Side-chain recognition at a helical site on COMM domain containing 2

A phenylalanine, set among aliphatic side chains and bordered by charged ones, marked a largely helical site on the target, COMM domain containing 2. A 63-residue minibinder was modelled against this site. All structures and effects described here came from computation, not experiment.

Target sequence: MLLVLSDEHRAHLQILTQVEGAVVGEFGRIAVEFLRKGSNPKVYEGAARKLEVSSTTIQEAVEGLTYLLTESSKLMISDIDFQDSVLVLGFPEELNKVLLQLYLENRKEIRQILSELEPNLPQYHNLEWRLDVQVHKIYWRVF

Starting binder sequence: NGGSSEEEEAEEERQELRDMLIMIIFPLQLRIKHSKNNPKVRAEAKRMLAEARRELAEVDAQQ

Co-folded model of the target and the binder:
């Protein structure tokens, strides 16, 4: 099963093709950490202040990675289907390897986090929108 | 060996700084790529990127 992404999430993820793969790997680790503990406003504010710009680009990259990892984990996407889904987004081979590693290393923990946020999630097919709202609240409530 | 809670706080602060540096590096790489027609902006972004990478290396060396 291939992951289907909204135009907005595709655009957020497309930015990742323009940076070094090691940096994308680090952003993925930060995204999982923020999913677990909530976003840290000190980190975003510090980065925004140093760059003398809004943190919007940073937030969009984190949001895109968070969506990719959480949706793939929720749907239990296979390693092959994950690779094919990311390939369709136009990612270079080396970036695809980084993203696959992030997914495989974190998908079990991500499913645990999602089950703690919505313990009744499997009972309703409409709960996907509620889960998206809760993940959004965790990452963006301070912005 | 100090108390574990003091080590945990220091490690958390180190990780926060590390995360902030990564969040600075990402937009700087984009700015460098997207500023081919503005040499002043591009040169400054390259200088800031080099500084952020030096700071990141220092943070990683303390682990």
């Amino acid at each position: 099963m291939l992951l289907v992404l909204s135009d907005e999430h595709r655009a957020h993820l497309q930015i990742l093709t323009q940076v070094e793969g090691a940096v994308v790997g680090e952003f993925g680790r930060i995204a999982v950490e923020f999913l677990r503990k909530g976003s840290n406003p000190k980190v975003y504010e510090g980065a925004a202040r140093k760059l003398e710009v809004s943190s919007t680009t940073i937030q969009e990259a984190v949001e895109g990675l968070t969506y990719l990892l959480t949706e793939s984990s929720k749907l239990m996407i296979s390693d092959i289907d994950f690779q094919d889904s990311v390939l369709v987004l136009g990612f270079p081979e080396e970036l695809n390897k980084v993203l696959l590693q992030l997914y495989l290393e974190n998908r079990k923990e991500i499913r645990q986090i999602l089950s703690e946020l919505e313990p009744n999630l499997p009972q309703y097919h409409n709960l996907e929108w509620r889960l998206d709202v809760q993940v959004h609240k965790i990452y963006w409530r301070v912005f | 060996n100090g108390g574990s809670s003091e080590e945990e706080e220091a490690e958390e602060e180190r990780q926060e700084l590390r995360d902030m540096l990564i969040m600075i590096i990402f937009p700087l790489q984009l700015r460098i790529k997207h500023s081919k027609n503005n040499p002043k902006v591009r040169a400054e972004a390259k200088r800031m990127l080099a500084e952020a990478r030096r700071e990141l290396a220092e943070v990683d060396a303390q682990q």

The binder laid its first helix across target Phe27 and its neighbors, with small additions from its second helix. Each mutant was made from the parent sequence, meaning the best design up to that point, and compared with it. Swaps and replaced residues always belong to the binder, and the residues they touched to the target.

The first mutant was I24R/E55K. Binder Ile24 had rested on target Ala47, Lys50 and Leu51, while Glu55 grazed Lys50. The pair was predicted to make the binder far less sticky, and no reliable pose emerged. Placing positive charges near target Lys50 was a plausible cause, though the swaps could not be separated.

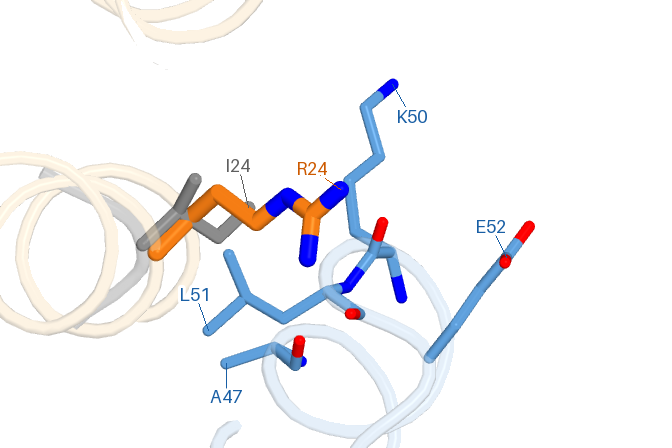
I24R, laid onto the earlier pose beside target Ala47, Lys50, Leu51 and Glu52, with the old side chain gray, the new one orange and target residues blue. Dashes in these pictures mark polar contacts in a single prediction; the discussion ignores those that don't recur across predictions.

I24V/M48K shortened the same isoleucine and replaced Met48, which had brushed target Lys50 and Leu51. The model indicated a stronger interface, and this mutant became the parent sequence. Val24 kept the isoleucine's partners, and Lys48 formed a salt bridge with target Glu52. Nearby, binder Asp19 paired with target Arg29, so the gain had several possible sources.

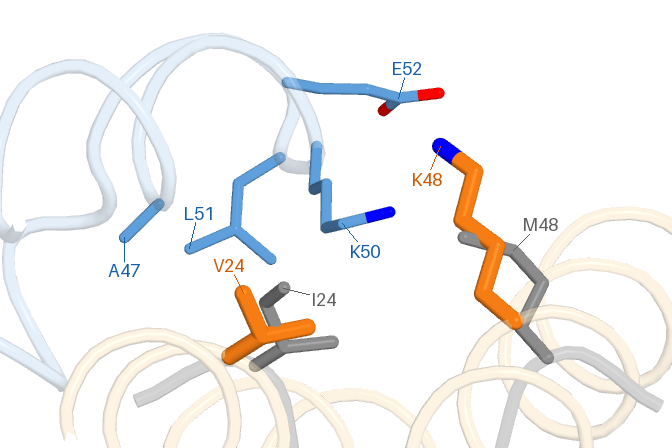
I24V/M48K with target Ala47, Lys50, Leu51 and Glu52.

L30D/R53A replaced Leu30, which lay against target Ile15, Gln18, Val19 and Ile58, and Arg53, which paired with target Glu20. Together the swaps impaired predicted binding. Asp30 only skimmed Ile15, and Ala53 had no steady partner. Lost hydrophobic packing, the lost ion pair or both could have been responsible.

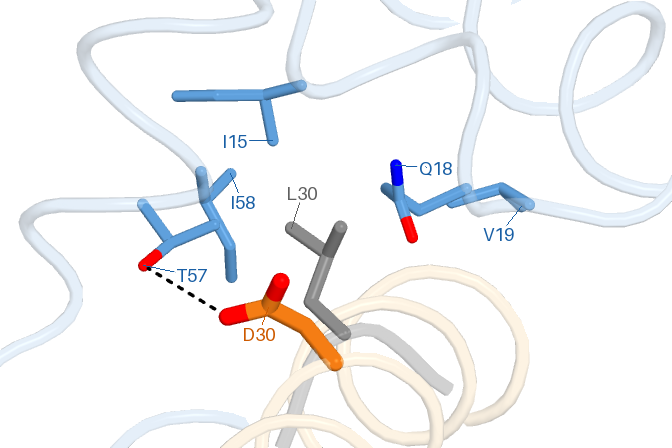
L30D with target Ile15, Gln18, Val19, Thr57 and Ile58.

In L21E/K48W, the outgoing Leu21 had just reached target Lys50, and Lys48 had bridged to Glu52. The mutant fell far behind the parent sequence in the prediction and could not be placed with confidence. Such modest contacts did not readily explain so large a loss.

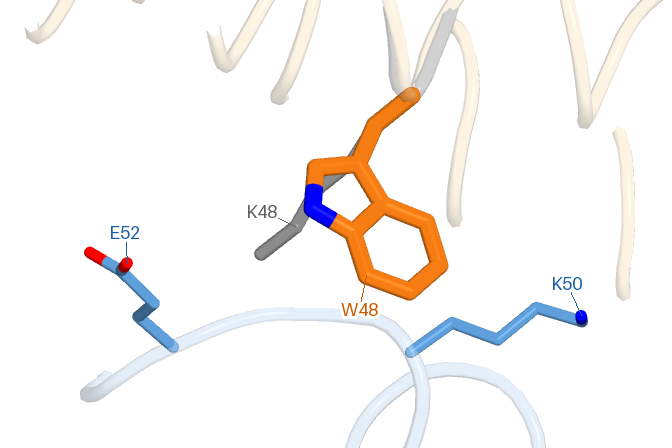
K48W, laid onto the earlier pose beside target Lys50 and Glu52.

V24K changed only the valine seated on target Ala47, Lys50 and Leu51. Computed binding decreased sharply, and no dependable pose was found. As with the earlier arginine, a long cation probably suited neither the nonpolar patch nor the neighboring target lysine.

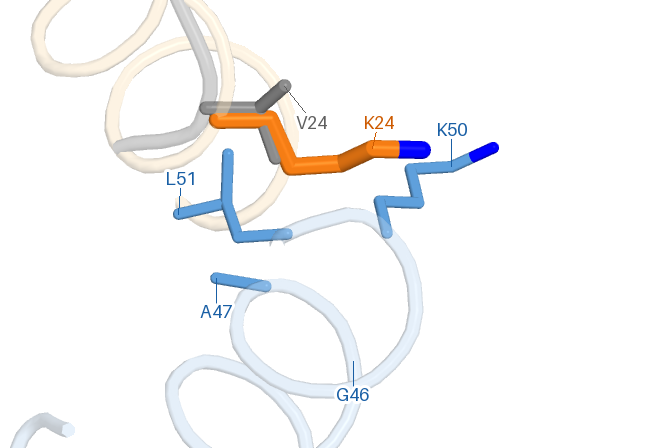
V24K, laid onto the earlier pose beside target Gly46, Ala47, Lys50 and Leu51.

I22H/V24F altered that valine along with Ile22, which leaned on target Glu26, Phe27 and Ile30. Incorporating both was expected to reduce affinity greatly, and the model settled on no convincing complex. A polar ring beside target Phe27, or too much bulk over Ala47, may have spoiled the fit.

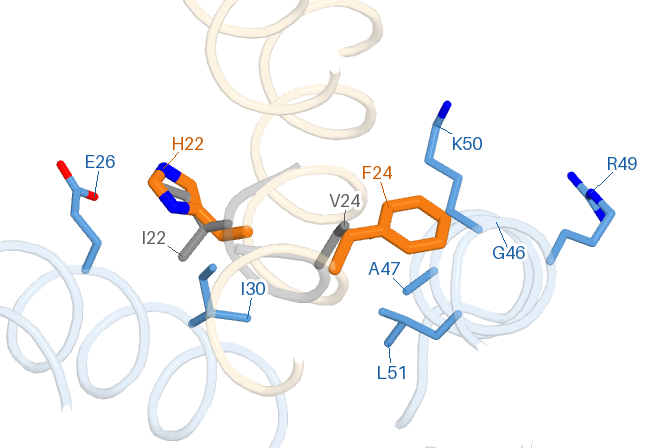
I22H/V24F, laid onto the earlier pose beside target Glu26, Ile30, Gly46, Ala47, Arg49, Lys50 and Leu51.

M20A trimmed a methionine that stretched across target Val43, Gly46, Ala47 and Lys50. The swap rendered the modelled binder much less sticky. Ala20 reached only Val43 and Gly46. Glycine and alanine leave a shallow hollow on a helix surface, and a long, pliable side chain was apparently needed to fill it.

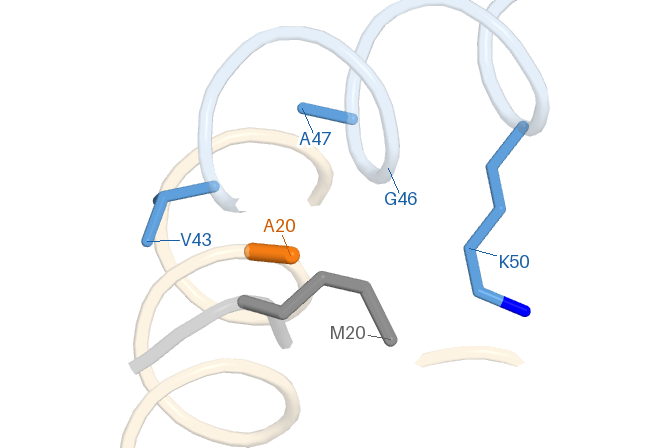
M20A with target Val43, Gly46, Ala47 and Lys50.

L30Q put an amide in place of the leucine lying on target Ile15, Gln18, Val19 and Ile58. According to the model, the interface weakened greatly, leaving no trustworthy pose. Glutamine is close to leucine in size but costly to strip of water, so this result, like that with aspartate, suggested a need for a nonpolar side chain.

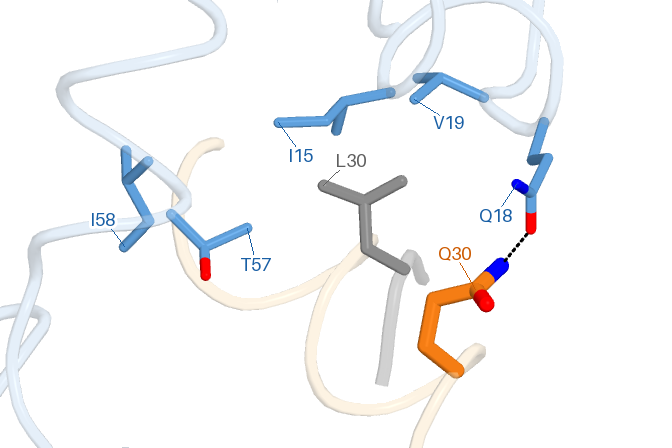
L30Q with target Ile15, Gln18, Val19, Thr57 and Ile58.

Q29A removed a glutamine that covered target Val19 and hydrogen-bonded to the backbone of Glu20. When introduced, it impaired predicted binding. Ala29 made no lasting contact, and was presumably too short to reach this target loop.

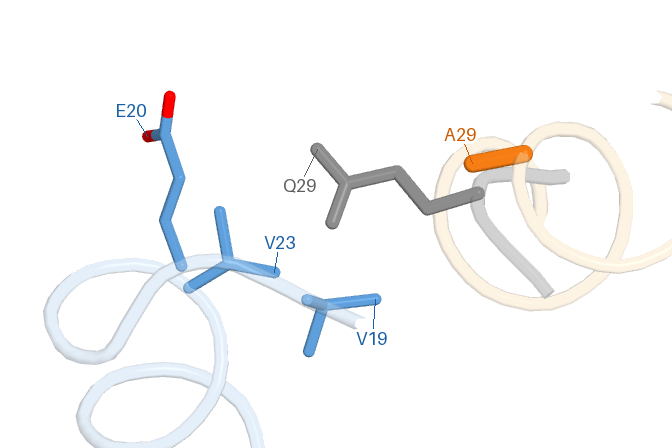
Q29A with target Val19, Glu20 and Val23.

M23F replaced a methionine that, in the current parent sequence, touched target Ile30, Tyr44 and Val142. The mutant far outperformed its parent in the prediction and took its place. Phe23 nestled among target Phe27, Ile30, Phe34, Val43, Tyr44, Ile58 and Val62, while binder Phe26 gained contact with Ile15, Thr57 and Ile58. A rigid ring probably filled this aromatic-lined pocket better than a flexible chain had.

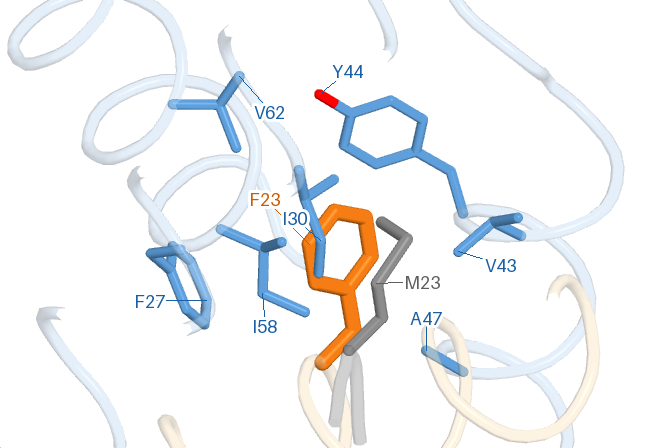
M23F with target Phe27, Ile30, Val43, Tyr44, Ala47, Ile58 and Val62.

I22F/V24F placed rings on either side of Phe23, where Ile22 had met target Glu26, Phe27 and Ile30, and Val24 had met Ala47, Lys50 and Leu51. Computed binding decreased. Phe22 gave up Phe27 and Ile30, touching Val23 and Glu26, and Phe24 lost Ala47. One or both rings seemed too large to settle where the branched side chains had sat.

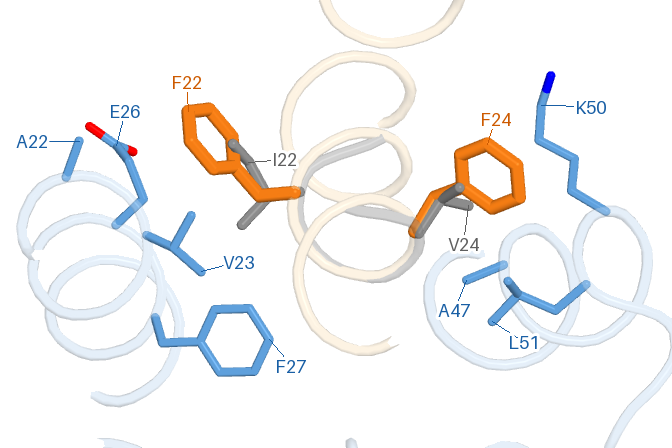
I22F/V24F with target Ala22, Val23, Glu26, Phe27, Ala47, Lys50 and Leu51.

P27Y/K48M exchanged Pro27, which rested on target Leu51 and Ile58, and Lys48, by now only grazing Leu51 and Glu52. The pair was expected to boost affinity and was carried into the parent sequence. Tyr27 kept the proline's partners and extended to target Val53 and Thr57, whereas the restored Met48 merely brushed Lys50. Wider coverage by the tyrosine was the likelier cause, although neither swap was tested alone.

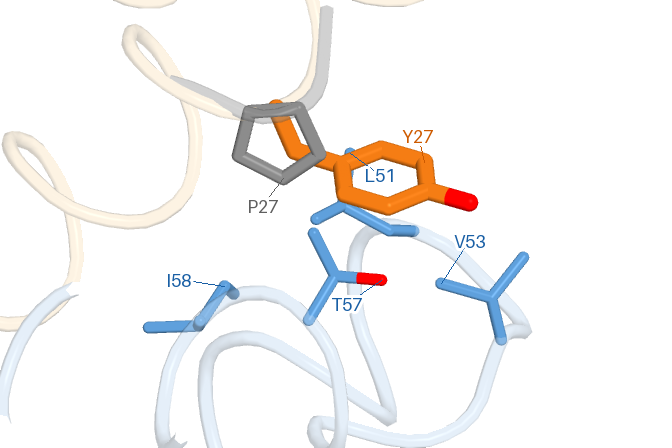
P27Y with target Leu51, Val53, Thr57 and Ile58.

L28F/Q29E changed Leu28, which touched target Leu51, and Gln29, which lay on Val19 and hydrogen-bonded to both the backbone and side chain of Glu20. The modelled binder was about as sticky as before, and the parent sequence was kept. Phe28 still met only Leu51. Glu29 retained the packing and backbone bond, so the side-chain bond seemed dispensable, as did the lost bridge from binder Arg53 to Glu20.

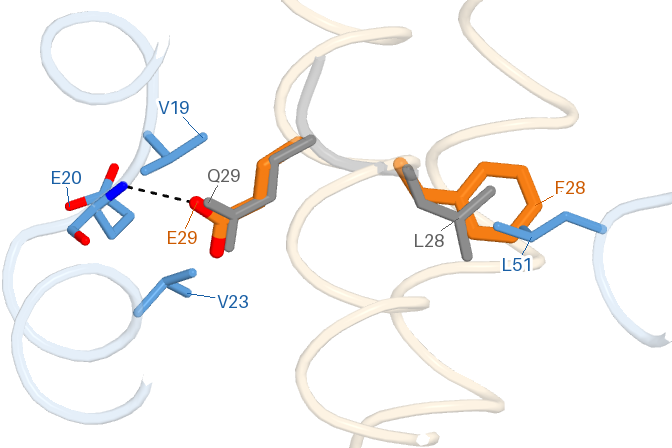
L28F/Q29E with target Val19, Glu20, Val23 and Leu51.

K33L replaced a lysine that leaned on target Gln18. The model left the interface essentially intact, and the swap was not adopted. Leu33 leaned on the same glutamine, implying that the lysine's hydrocarbon stem mattered more than its charge.

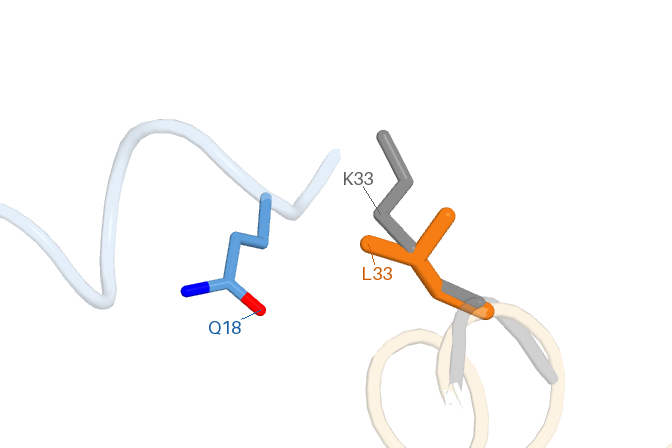
K33L with target Gln18.

E16Y/K33S changed that lysine together with Glu16, which hydrogen-bonded to target Asn40 and touched Val43. The swaps severely impaired predicted binding. Tyr16 kept Val43 but lost the hydrogen bond, and Ser33 scarcely reached Gln18. Binder Phe23 also lost target Phe34, so loosening at either end of the site may have disturbed its center.

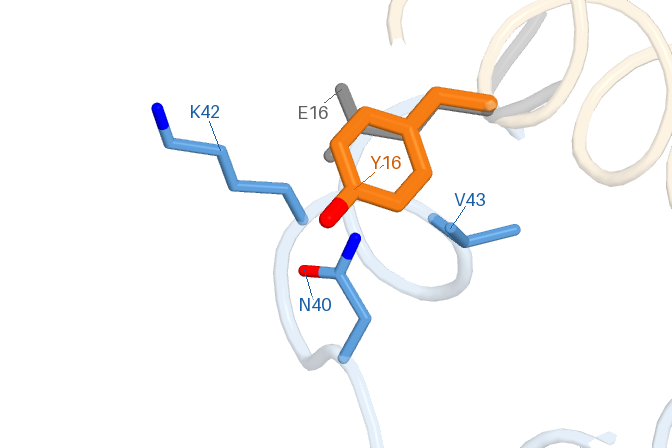
E16Y with target Asn40, Lys42 and Val43.

F23M/Q29I returned methionine to the pocket lined by target Phe27, Phe34 and Tyr44, and replaced the glutamine bonded to Glu20. The mutant roughly matched the parent sequence in the prediction and was not retained. Met23 held much of the pocket but missed Phe27, Ile30 and Val62, and Ile29 touched only Val19. The contacts did not explain the tie, given the earlier gain from phenylalanine. Perhaps Ile29 compensated, or binder Tyr27 had made the ring less necessary.

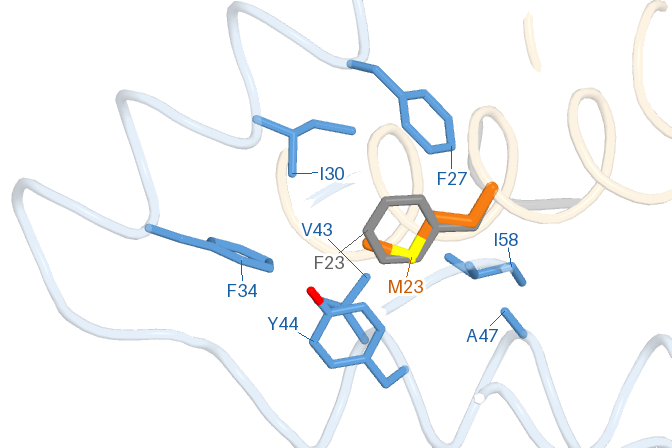
F23M with target Phe27, Ile30, Phe34, Val43, Tyr44, Ala47 and Ile58.

D19Y replaced an aspartate that paired with target Arg29, touched Ile30 and Val43, and sat near the like charge of Glu33. Computed binding showed no clear change, and the parent sequence stood. Tyr19 lay across Ile30, Glu33, Phe34 and Val43. Added packing and relief from repulsion plausibly offset the lost salt bridge.

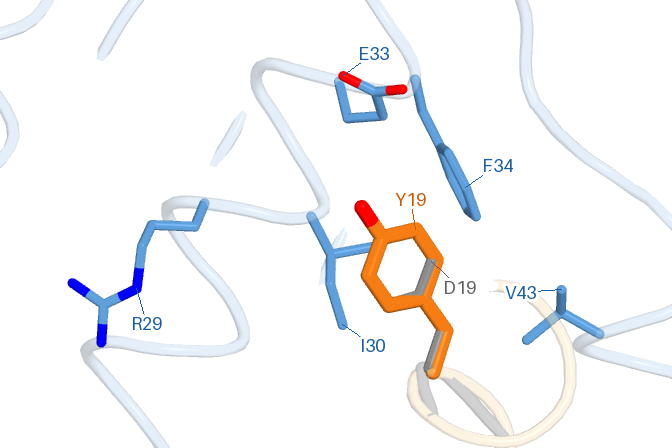
D19Y with target Arg29, Ile30, Glu33, Phe34 and Val43.

K33E/H34Y altered two partners of target Gln18, with Lys33 having rested on it and His34 having hydrogen-bonded to it. Incorporating the pair was expected to reduce affinity greatly. Both new residues touched Gln18, but the hydrogen bond was gone. Binder Phe26 lost target Thr57 and Ile58, and Tyr27 lost Val53, suggesting that one or both swaps had shifted the helix.

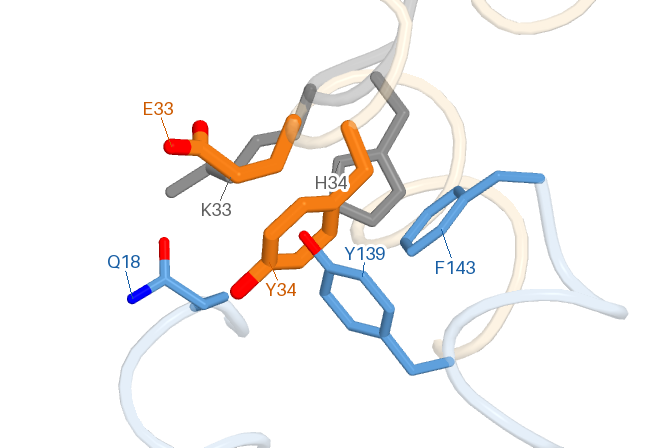
K33E/H34Y with target Gln18, Tyr139 and Phe143.

M20R/F23I replaced the methionine spanning target Gly46, Ala47 and Lys50, and the phenylalanine in the central pocket. The modelled binder became far less sticky. Arg20 lost Lys50, and Ile23 no longer reached Ile30, Phe34, Val43 or Val62. Repulsion from the target lysine and an underfilled pocket were both credible causes.

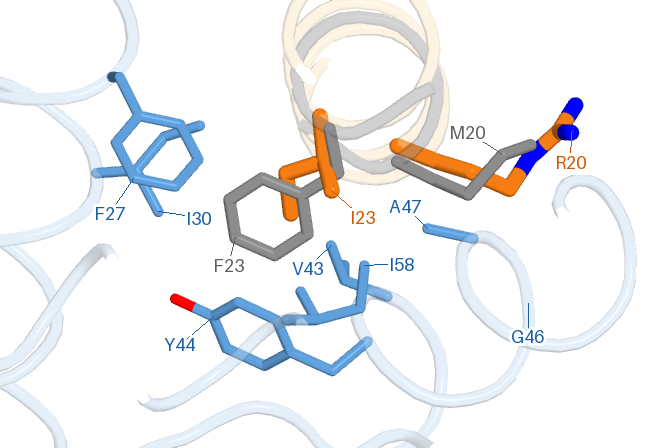
M20R/F23I with target Phe27, Ile30, Val43, Tyr44, Gly46, Ala47 and Ile58.

The best design overall was therefore the parent sequence established by P27Y/K48M. It differed from the start by M23F/I24V/P27Y, position 48 having returned to methionine. It was predicted to bind far better than the starting binder, and its interface was modelled with confidence.

Final binder sequence: NGGSSEEEEAEEERQELRDMLIFVIFYLQLRIKHSKNNPKVRAEAKRMLAEARRELAEVDAQQ

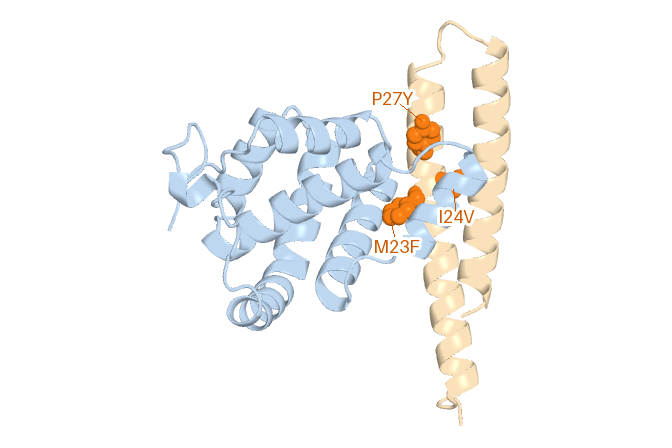
The whole final complex, with the target pale blue, the binder pale orange and the side chains that differ from the start as orange spheres.

The predictions favored a continuous nonpolar stripe along the binder's first helix. At its center, position 23 filled the pocket formed by target Phe27, Phe34, Tyr44 and Ile58, with phenylalanine preferred and methionine workable in one combination. Binder Phe26, never varied, spread from target Ile15 to Ala61, and Tyr27 covered the patch around target Leu51 and Val53. Around these, the predictions favored a long nonpolar residue at binder position 20, compact branched residues at 22 and 24, and leucine at 30.

The rim was more permissive. Binder position 29 appeared to need enough length to reach target Val19, position 19 accepted aspartate or tyrosine, and position 33 accepted lysine or leucine. The hydrogen bonds from binder Glu16 and His34 seemed worth keeping, although each was removed only in a double mutant. The predictions disfavored positive charge at binder position 24 beside target Lys50, polar residues at 30 and truncation to alanine at 20 or 29. With less certainty, they also disfavored rings at 22 and 24.